# Shaping an antibody interface against a DinB superfamily protein

The target was a DinB superfamily protein from Planctomycetota, possibly a single domain of a longer chain. Its binding site was a largely helical surface that mixed charged, polar and hydrophobic side chains.

Target sequence: MPIESTPNHNIRPQGDSAADAFIAESRQTLDSAQQKIVHCLDQLTEDDLQWRPFPSANSLQMIVLHLCGNVRQWIMHGVGEQPDVRNRPQEFAEQPRLAKAVLLAQLSQTIADADAVLREFDIQRLTEARNVQGFDANLLSVIYDSVSHFVGHTHQIVYITRLRLGDAYRFAWVPEGIDRAQGGE

Starting antibody Fv, heavy and light variable domains: VH: QVQLVQSGAEVKKPGASVKVSCKGSGYDFDAFPIHWVRQAPGQRLEWIGEINPFFNVTKYNQKFKGRVTLTVDISASTAYMELSSLRSEDTAVYYCARILFIELLPRFSQIWGQGTLVTVSS VL: DVVMTQSPLSLPVTPGEPASISCRSSQSLRYLSGYNYLNWYLQKPGQSPQLLIYGASNRASGVPDRFSGSGSGTDFTLKISRVEAEDVGVYYCMQTGYLKKTFGQGTKVEIK

Backbone model:
Amino acid sequence: MPIESTPNHNIRPQGDSAADAFIAESRQTLDSAQQKIVHCLDQLTEDDLQWRPFPSANSLQMIVLHLCGNVRQWIMHGVGEQPDVRNRPQEFAEQPRLAKAVLLAQLSQTIADADAVLREFDIQRLTEARNVQGFDANLLSVIYDSVSHFVGHTHQIVYITRLRLGDAYRFAWVPEGIDRAQGGE
Amino acid sequence: QVQLVQSGAEVKKPGASVKVSCKGSGYDFDAFPIHWVRQAPGQRLEWIGEINPFFNVTKYNQKFKGRVTLTVDISASTAYMELSSLRSEDTAVYYCARILFIELLPRFSQIWGQGTLVTVSS
Amino acid sequence: DVVMTQSPLSLPVTPGEPASISCRSSQSLRYLSGYNYLNWYLQKPGQSPQLLIYGASNRASGVPDRFSGSGSGTDFTLKISRVEAEDVGVYYCMQTGYLKKTFGQGTKVEIK
């Protein structure tokens, strides 16, 4: 079975500091991950967004709202010093069914807002102490942990999408050679 | 079908306030941000701010912070911009617009209101 | 603030001839993926702005292919390959990559 992959190559001009590179990679990673989520959800029906493999599992809607909440708390509030407006328990509570278009609009707006915060970020501040969601960290760790969390759930979304679609799943990018050896096609 | 319809022209004295409405139809109003932009006579377009009713988040151009308030009445599918302590240089056409500034969702076209002329004169 | 500078500010054109408008940003608008946070708008006389180009080079839905955008980073160009009478109005570039969105001065295109 082919593995969904996206090449994560981002060649930067010489001269960038390690701190500049970290911010640039963080922004690239969020964008690449959101593109993969969009790719997944575009293939799914409205009903698939509500599907749960068992009662205590999260639906795709829950996971997307959870990602929006995390990024808004960790990046916009933690890094950007905006008000913390997150209601984390509500992300996992029973929620009205949302249309796919609504979920995608909110995800994309969340990533665009986070990108603006990171683009304007003063890299001299990376080692500043911060308490986010009750955790003591520095701003580098806040960014790293939020981006890593986002990527983790992105691959969870990919896996759930493939469970729903099976062989109908369309890959965004396929490494040459791997899947050809499996099926000869 | 998808449209934003703004309230009519206003004439105000310096020091007063104005509240412009922007009614959306044909789409899920609470799912998209509304931006406000103004254009003084012969001047460039100027961004005032945005409101995202889904997350209840507002952002303001710092030039207007303290004088502008953006709100939404979701049940009426209407956004409002209130500008206080009016000055003659606030004379402009004020636009609302539904905009997503992202490349991944180009199918959500930008929708602009028709504009509301606010004239501030003594 | 990110300052957007357009050139020329006034552009009289003959129908059927090409036109070109320059927009320069005081800060880079390029995202690492190659996307540029630069939009072009046309405001026809008496109308609201309408989106022509997003992401520096992508035509919005319904925009004729005589309009094209190019550029990256700080320097951007809008071209009209053959100007038509309906193309008159004021053209604005806008950056969308920073928290405060800013527009260029506008370029008035008119038939001479």
């Amino acid at each position: 079975m082919p593995i969904e992959s996206t090449p994560n190559h981002n060649i930067r001009p010489q001269g960038d500091s390690a701190a500049d590179a970290f911010i640039a990679e963080s922004r690239q990673t969020l964008d690449s991950a959101q593109q993969k989520i969009v790719h997944c959800l575009d293939q799914l029906t409205e009903d698939d967004l509500q599907w749960r493999p068992f009662p205590s599992a999260n639906s795709l809607q829950m996971i997307v709202l959870h990602l929006c909440g995390n990024v808004r708390q960790w990046i916009m509030h933690g890094v950007g010093e905006q008000p913390d407006v997150r209601n984390r328990p509500q992300e996992f509570a029973e929620q009205p069914r949302l249309a796919k278009a609504v979920l995608l609009a909110q995800l994309s707006q969340t990533i665009a807002d986070a990108d603006a915060v990171l683009r304007e970020f003063d890299i001299q501040r990376l080692t500043e102490a911060r308490n986010v969601q009750g955790f003591d960290a520095n701003l580098l760790s806040v960014i790293y942990d939020s981006v890593s969390h986002f990527v983790g759930h992105t691959h969870q979304i990919v896996y759930i999408t493939r469970l729903r679609l099976g062989d109908a799943y369309r890959f965004a990018w396929v490494p040459e050679g791997i899947d050809r050896a499996q099926g000869g096609e | 079908q998808v449209q934003l319809v703004q309230s009519g022209a206003e004439v105000k004295k310096p020091g007063a306030s104005v509240k412009v409405s922007c009614k959306g139809s044909g789409y899920d109003f609470d799912a998209f941000p509304i931006h406000w932009v103004r254009q003084a006579p012969g001047q460039r377009l100027e961004w005032i701010g945005e409101i995202n009713p889904f997350f209840n988040v507002t952002k303001y151009n710092q030039k207007f912070k303290g004088r502008v308030t953006l709100t939404v009445d979701i049940s009426a599918s209407t956004a409002y911009m209130e500008l206080s302590s009016l000055r003659s240089e606030d004379t402009a056409v004020y636009y609302c617009a539904r905009i997503l500034f992202i490349e991944l969702l180009p199918r959500f076209s930008q929708i602009w209101g028709q504009g509301t002329l606010v004239t501030v004169s003594s | 603030d990110v300052v957007m500078t357009q050139s020329p500010l006034s552009l009289p054109v003959t129908p059927g001839e090409p036109a070109s408008i320059s927009c320069r940003s005081s800060q880079s608008l390029r995202y690492l993926s190659g996307y540029n946070y630069l939009n072009w708008y046309l405001q026809k006389p008496g109308q609201s702005p309408q989106l022509l180009i997003y992401g520096a080079s992508n035509r919005a839905s319904g925009v004729p292919d005589r309009f094209s955008g190019s550029g990256s980073g700080t320097d951007f160009t809008l071209k009209i390959s053959r100007v038509e009478a309906e193309d008159v109005g004021v053209y604005y570039c806008m950056q969308t990559g920073y928290l405060k969105k800013t527009f260029g001065q506008g370029t008035k295109v008119e038939i001479k």

All structures and binding effects described here were computed rather than measured. Numbering runs sequentially along each chain and follows no antibody scheme. Binder residues are labelled heavy or light, and all others belong to the target. Each variant was built from and compared with the reference, the best design up to that point.

## Variant 1

With heavy P33G, light L32I and light S33F, predicted binding weakened sharply. In the reference, heavy P33 grazed target Q109, light L32 rested against A24, and light S33 lightly touched Q28 and D31. The variant could not be placed reliably on the target. Glycine may have loosened CDR-H1, or phenylalanine may have crowded CDR-L1.

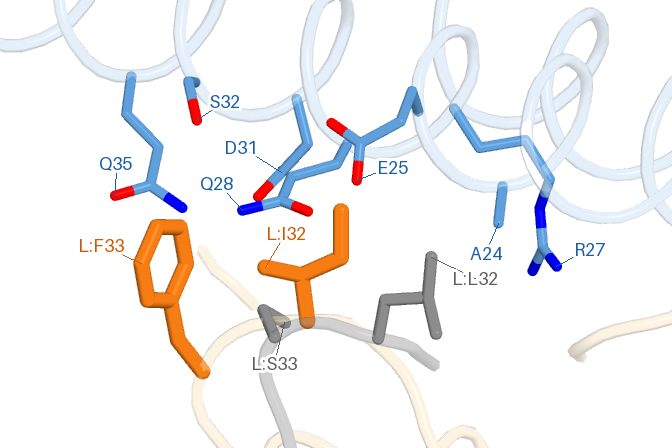
Light L32I and S33F near target A24, Q28 and D31, with old side chains gray, new ones orange and target residues blue. Dashes in these pictures mark polar contacts in a single prediction; a bond that most other predictions lack is treated as absent in the text.

## Variant 2

Once heavy F55T and I102V were made, the binder was predicted to grip far more loosely. Heavy F55 in CDR-H2 had packed against target C68, R72 and Q106, and heavy I102 in CDR-H3 against S108. Both replacements removed nonpolar surface, a plausible cause, although no dependable pose emerged to confirm it.

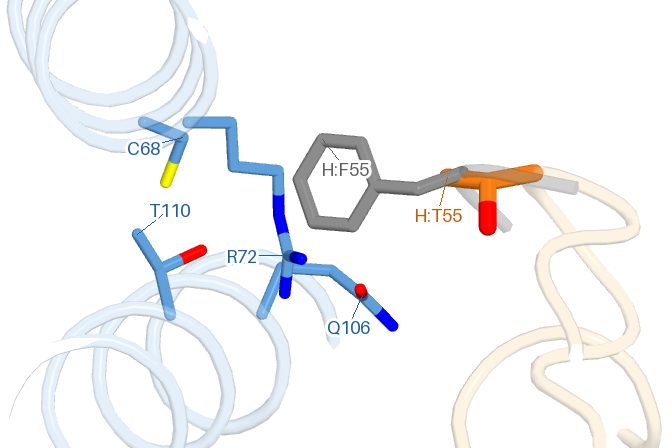
Heavy F55T laid onto the earlier design's pose, near target C68, R72 and Q106.

## Variant 3

The modelled outcome of light L32T was a more stable complex. This CDR-L1 position traded packing against target A24 for a hydrogen bond to Q28, while heavy N52 lost its bond to Q106. A small hydroxyl-bearing side chain apparently suited this polar stretch of helix better than leucine. The variant became the reference.

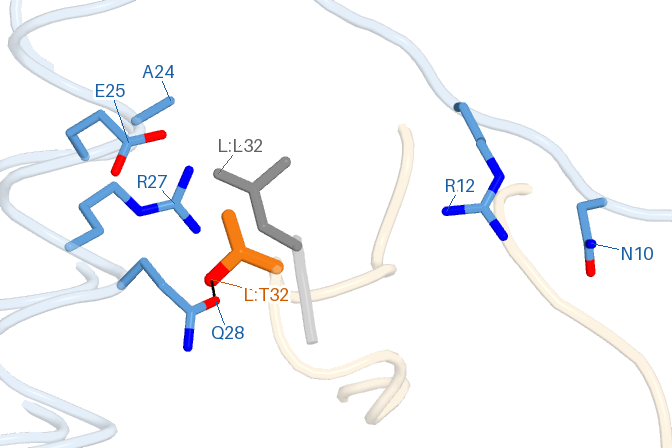
Light L32T near target A24, R27 and Q28.

## Variant 4

For heavy A31G, the model indicated improved binding. Glycine in CDR-H1 gave up alanine's contact with target V102 but kept the backbone hydrogen bond to Q106. Heavy D28 now met V102, heavy N52 regained its bond to Q106, and light T32 settled against Q28. Removing the methyl group may have let the loop sit more comfortably. The replacement was carried forward.

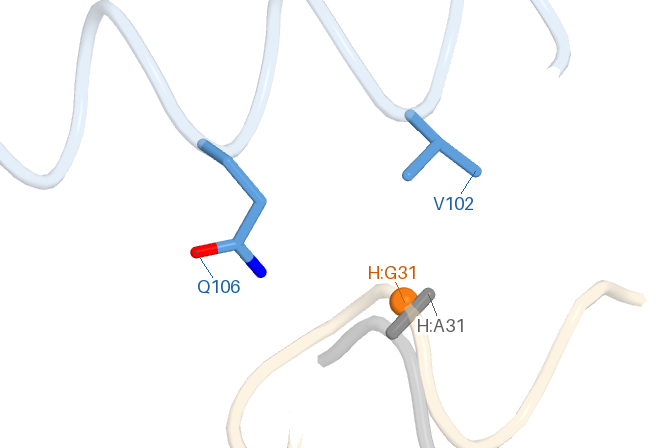
Heavy A31G beside target V102 and Q106.

## Variant 5

Heavy F32E, F54I and L104Y rendered the binder much less potent in predicted binding. Heavy F32 had covered target V102 and A105, and heavy F54 had lain against L65, L98, V102 and Q106, whereas heavy L104 only brushed V38 and S108. No trustworthy pose resulted. Losing two rings from a mostly hydrophobic patch, one to a charged residue, was a likely cost.

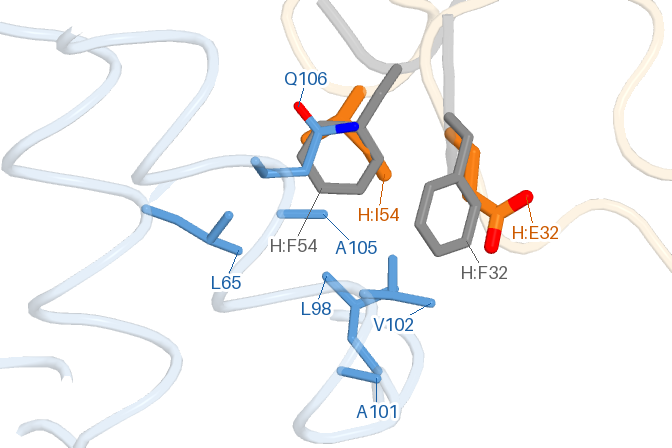
Heavy F54I and F32E near target L65, L98, V102 and A105.

## Variant 6

The takeaway for heavy F32L, heavy F54T and light R30P was that computed binding deteriorated severely. The same two rings were removed, and again the binding geometry was uncertain. This suggested a need for aromatic bulk, although proline could also have distorted CDR-L1, where light R30 had made no persistent contact.

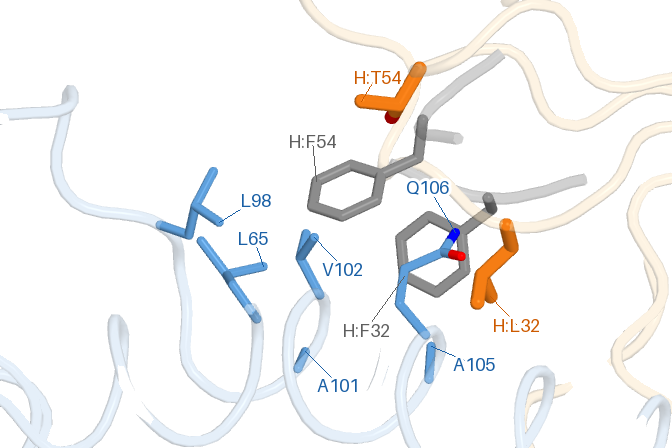
Heavy F54T and F32L laid onto the earlier design's pose, near target L65, L98, V102 and A105.

## Variant 7

With light Y37L and L99I, predicted binding improved. Light Y37 had only skimmed target R119, and leucine skimmed D115 and R119. Light I99 in CDR-L3 kept its predecessor's packing and backbone hydrogen bond with E120.

The benefit may have been indirect: light Y31 and T32 gained hydrogen bonds to target D31, and heavy P33 packed against Q109, although heavy F32 left V102. Both replacements entered the reference.

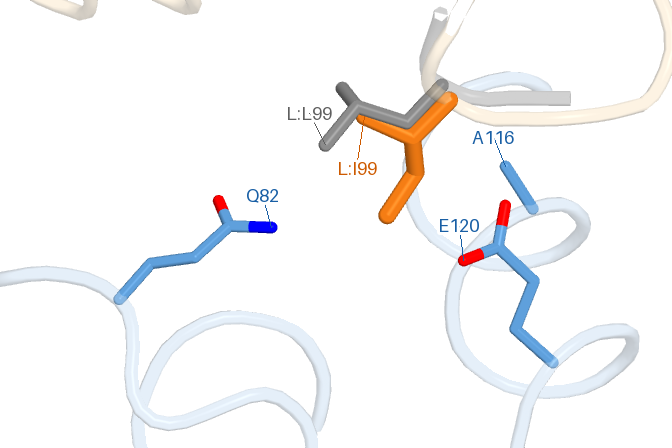
Light L99I near target Q82, A116 and E120.

## Variant 8

Once light R30L was made, the binder was expected to hold about as tightly as the reference. Arginine and leucine both bonded to target R119 through the backbone, which probably explained why the side chain mattered little. The reference was retained.

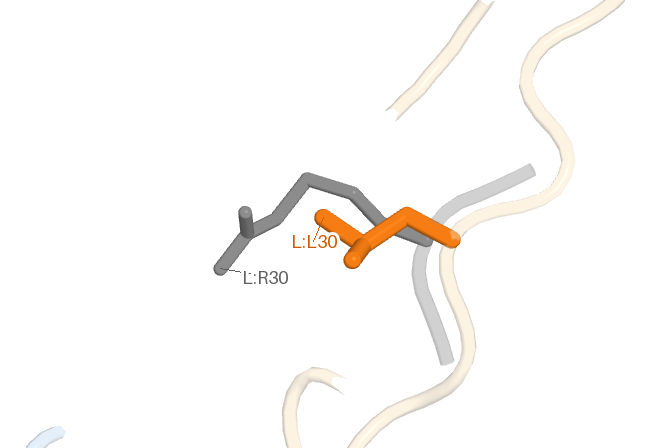
Light R30L, with no target residue close enough to be drawn.

## Variant 9

The computed outcome of heavy G31T and P33H was a strongly destabilized complex. Threonine kept the backbone bond to target Q106 and took over contact with V102 from heavy D28. Histidine preserved proline's packing against Q109, both new residues formed backbone bonds to Q109, and light I99 reached V117. These added contacts did not explain the decline, though larger side chains may have strained CDR-H1.

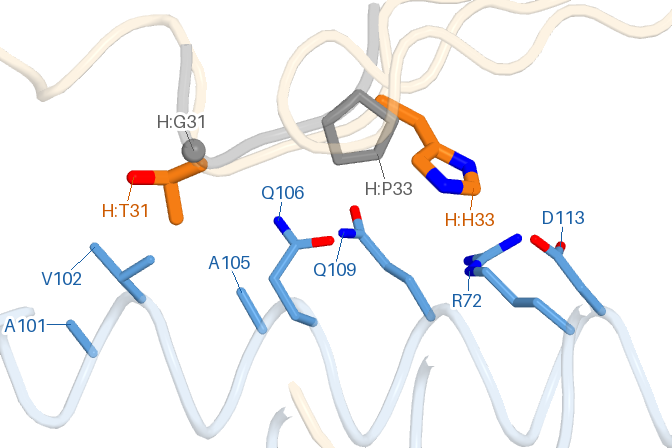
Heavy G31T and P33H near target V102, Q106 and Q109.

## Variant 10

For light G97A, the model reported essentially unaltered binding. Alanine preserved this CDR-L3 position's backbone hydrogen bond to target R119 and added packing against it. The methyl group was tolerated without evident benefit, so glycine stayed.

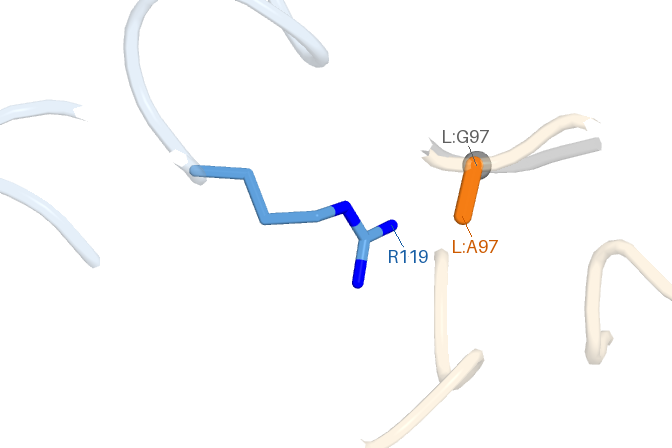
Light G97A beside target R119.

## Variant 11

Heavy E50D left predicted binding neither appreciably stronger nor weaker. Glutamate in CDR-H2 had hydrogen-bonded to target Q109 while lying near the similarly charged D113. The shorter aspartate did neither, so the lost bond and the relieved repulsion may have cancelled. Glutamate was kept.

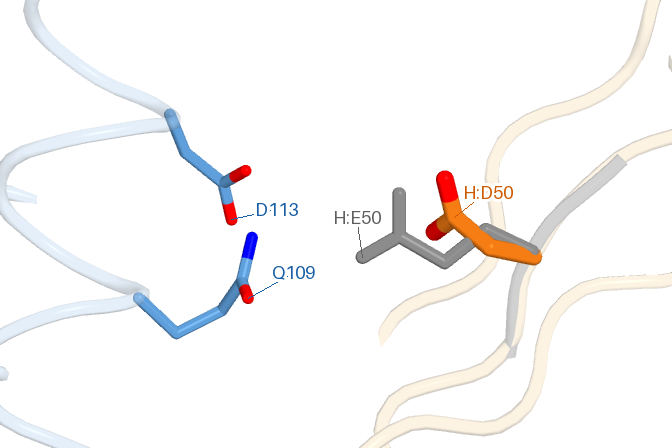
Heavy E50D near target Q109 and D113.

## Variant 12

For heavy D28E, the upshot was that modelled binding held steady. Either acid leaned against target V102, suggesting that extra length offered little here. Elsewhere, heavy L104 lost its packing against S108. The replacement was not adopted.

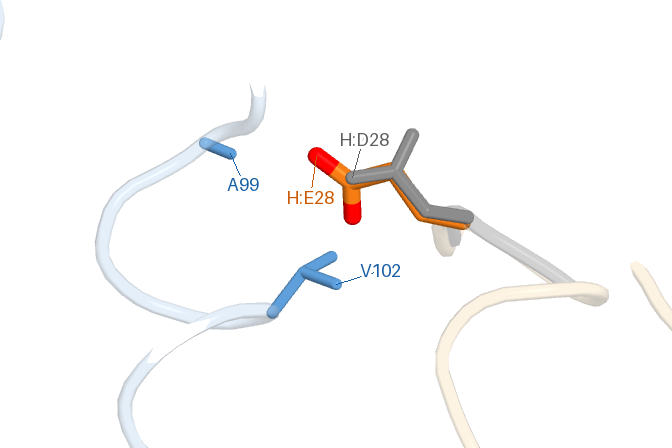
Heavy D28E near target A99 and V102.

## Variant 13

With heavy P33S, heavy F101P and light R30L, predicted binding strengthened. Heavy F101 in CDR-H3 had lacked a stable contact, whereas proline fitted against target S108, Q109 and A112. Heavy S33 exchanged packing against Q109 for a backbone hydrogen bond, perhaps because serine has the amide hydrogen that proline lacks. Light L30 kept the backbone bond to R119.

Heavy D30 and G31 also gained backbone bonds to target Q106 and Q109, respectively, and heavy V57 reached V85, while heavy F54 left V102. Since light R30L alone had been neutral, the heavy pair probably supplied the gain. All three were carried forward.

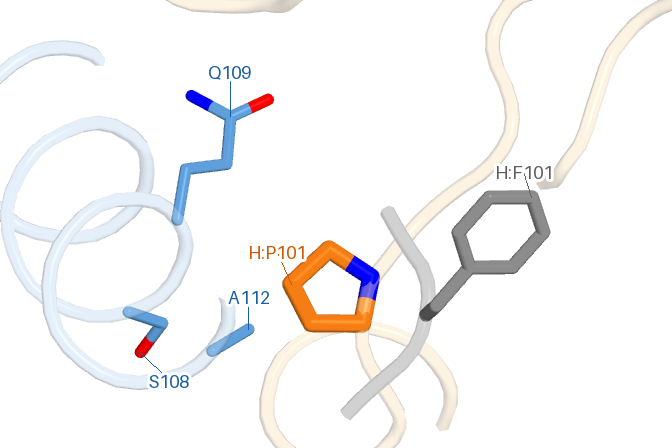
Heavy F101P near target S108, Q109 and A112.

## Variant 14

Once heavy D30F and F108Y were made, the predicted grip roughly matched that of the reference. Heavy F30 traded a backbone bond to target Q106 for packing against L98 and V102, and heavy Y108 met A101 as phenylalanine had. Heavy F54 regained V102, and heavy L104 touched target L104. The extra packing may merely have offset the lost bond, and neither replacement was kept.

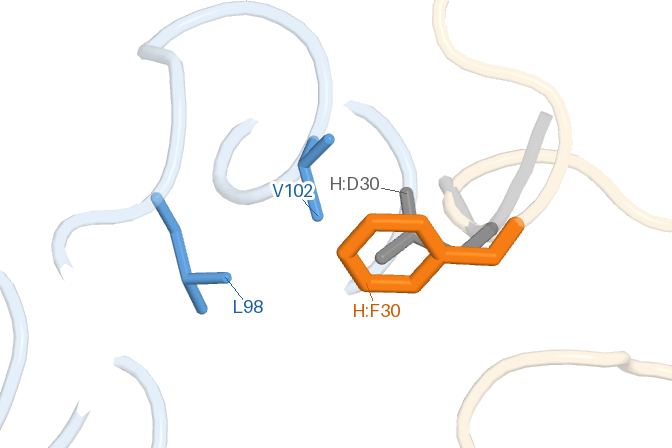
Heavy D30F beside target L98 and V102.

## Variant 15

The predicted outcome of heavy G31Y, heavy V57L and light T32S was a far less stable complex. Tyrosine kept glycine's backbone bonds and pressed against target L98, V102 and Q106. However, heavy D30 and N52 lost their bonds to Q106, and heavy F54 left L98, suggesting that the ring displaced its neighbours.

Heavy L57 still met V85. Light S32 retained contact with Q28 and the bond to D31 but lost packing against R27 and D31, while light S33 gained a backbone bond to D31. The separate effects remained unresolved.

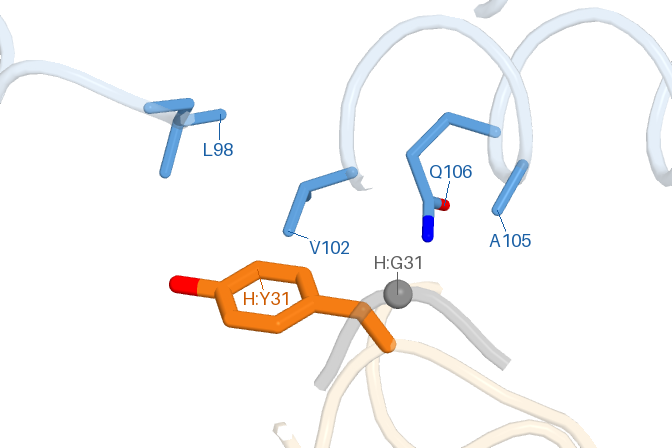
Heavy G31Y near target L98, V102 and Q106.

## Variant 16

For light L37Y and I99W, the model indicated impaired binding. Tyrosine turned glancing contacts into a hydrogen bond to target D115 and packing against R119. Tryptophan kept the backbone bond to E120 but lay against Q82 instead of A116 and E120, and light T32 lost packing against D31. The bulky indole may have fitted poorly along the helix, but it was not tested alone. The reference stood.

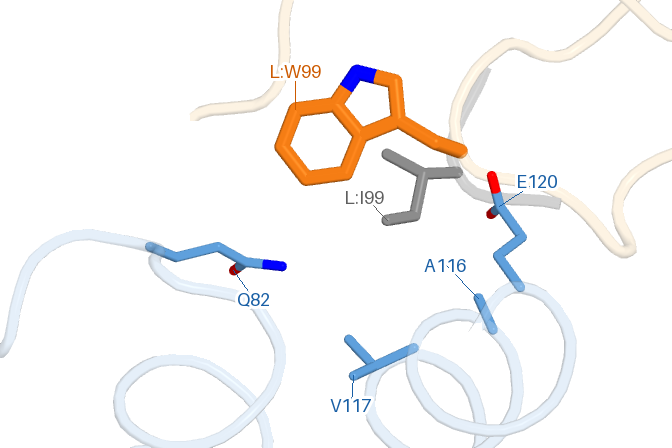
Light I99W near target Q82, A116 and E120.

## Variant 17

Light S33Q rendered the binder about equally potent in predicted binding. Serine had only grazed target Q28 and D31, whereas glutamine reached Q35 with a hydrogen bond. The cost of ordering a longer side chain may have absorbed that gain, and serine remained.

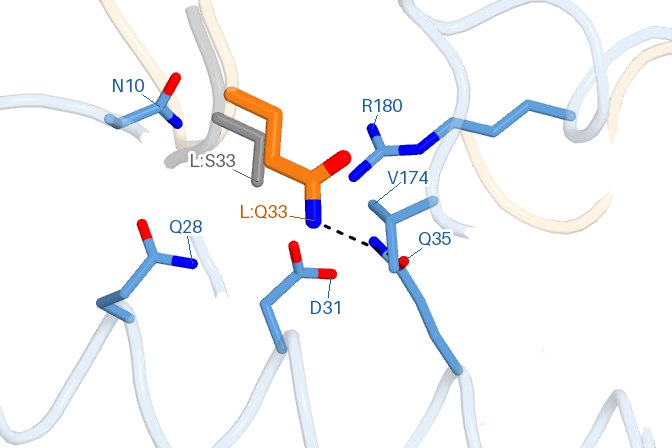
Light S33Q near target Q28, D31 and Q35.

## What the predictions favored

Variant 13 was the best design overall, with far better predicted binding than the start and a confidently modelled interface. It carried heavy A31G, P33S and F101P, and light R30L, L32T, Y37L and L99I.

Final sequence: VH: QVQLVQSGAEVKKPGASVKVSCKGSGYDFDGFSIHWVRQAPGQRLEWIGEINPFFNVTKYNQKFKGRVTLTVDISASTAYMELSSLRSEDTAVYYCARILPIELLPRFSQIWGQGTLVTVSS VL: DVVMTQSPLSLPVTPGEPASISCRSSQSLLYTSGYNLLNWYLQKPGQSPQLLIYGASNRASGVPDRFSGSGSGTDFTLKISRVEAEDVGVYYCMQTGYIKKTFGQGTKVEIK

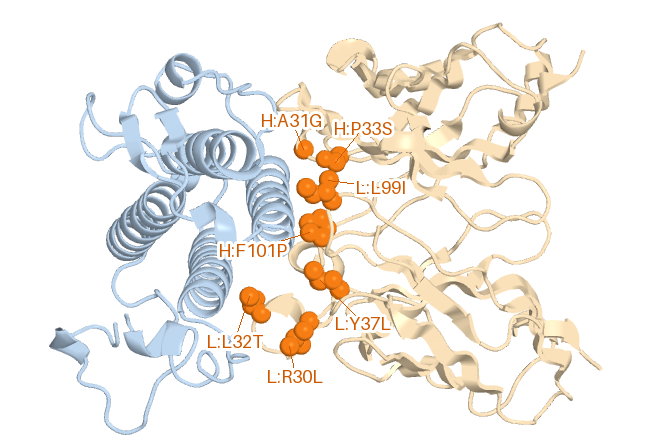
The whole final complex, with the target pale blue, the binder pale orange and side chains that differ from the start as orange spheres.

In the heavy chain, the predictions favored small residues against the helix bearing target Q106 and Q109: glycine at heavy 31 and, tested together, serine at heavy 33 and proline at heavy 101. Aromatic rings at heavy 32, 54 and 55 supplied packing around them. Heavy K59 and R107 formed salt bridges with target D113 and D42, respectively, but were never varied.

In the light chain, the predictions favored a small polar threonine at position 32, facing target Q28 and D31, and the aliphatic pair of light L37 and I99. Backbone hydrogen bonds held target R119 and E120.

The changes to avoid, judged from combined replacements, were removing those heavy-chain rings or adding bulk at heavy 31, heavy 33 or light 99. Extra contacts alone did not ensure better predicted binding, particularly when neighbouring residues lost theirs.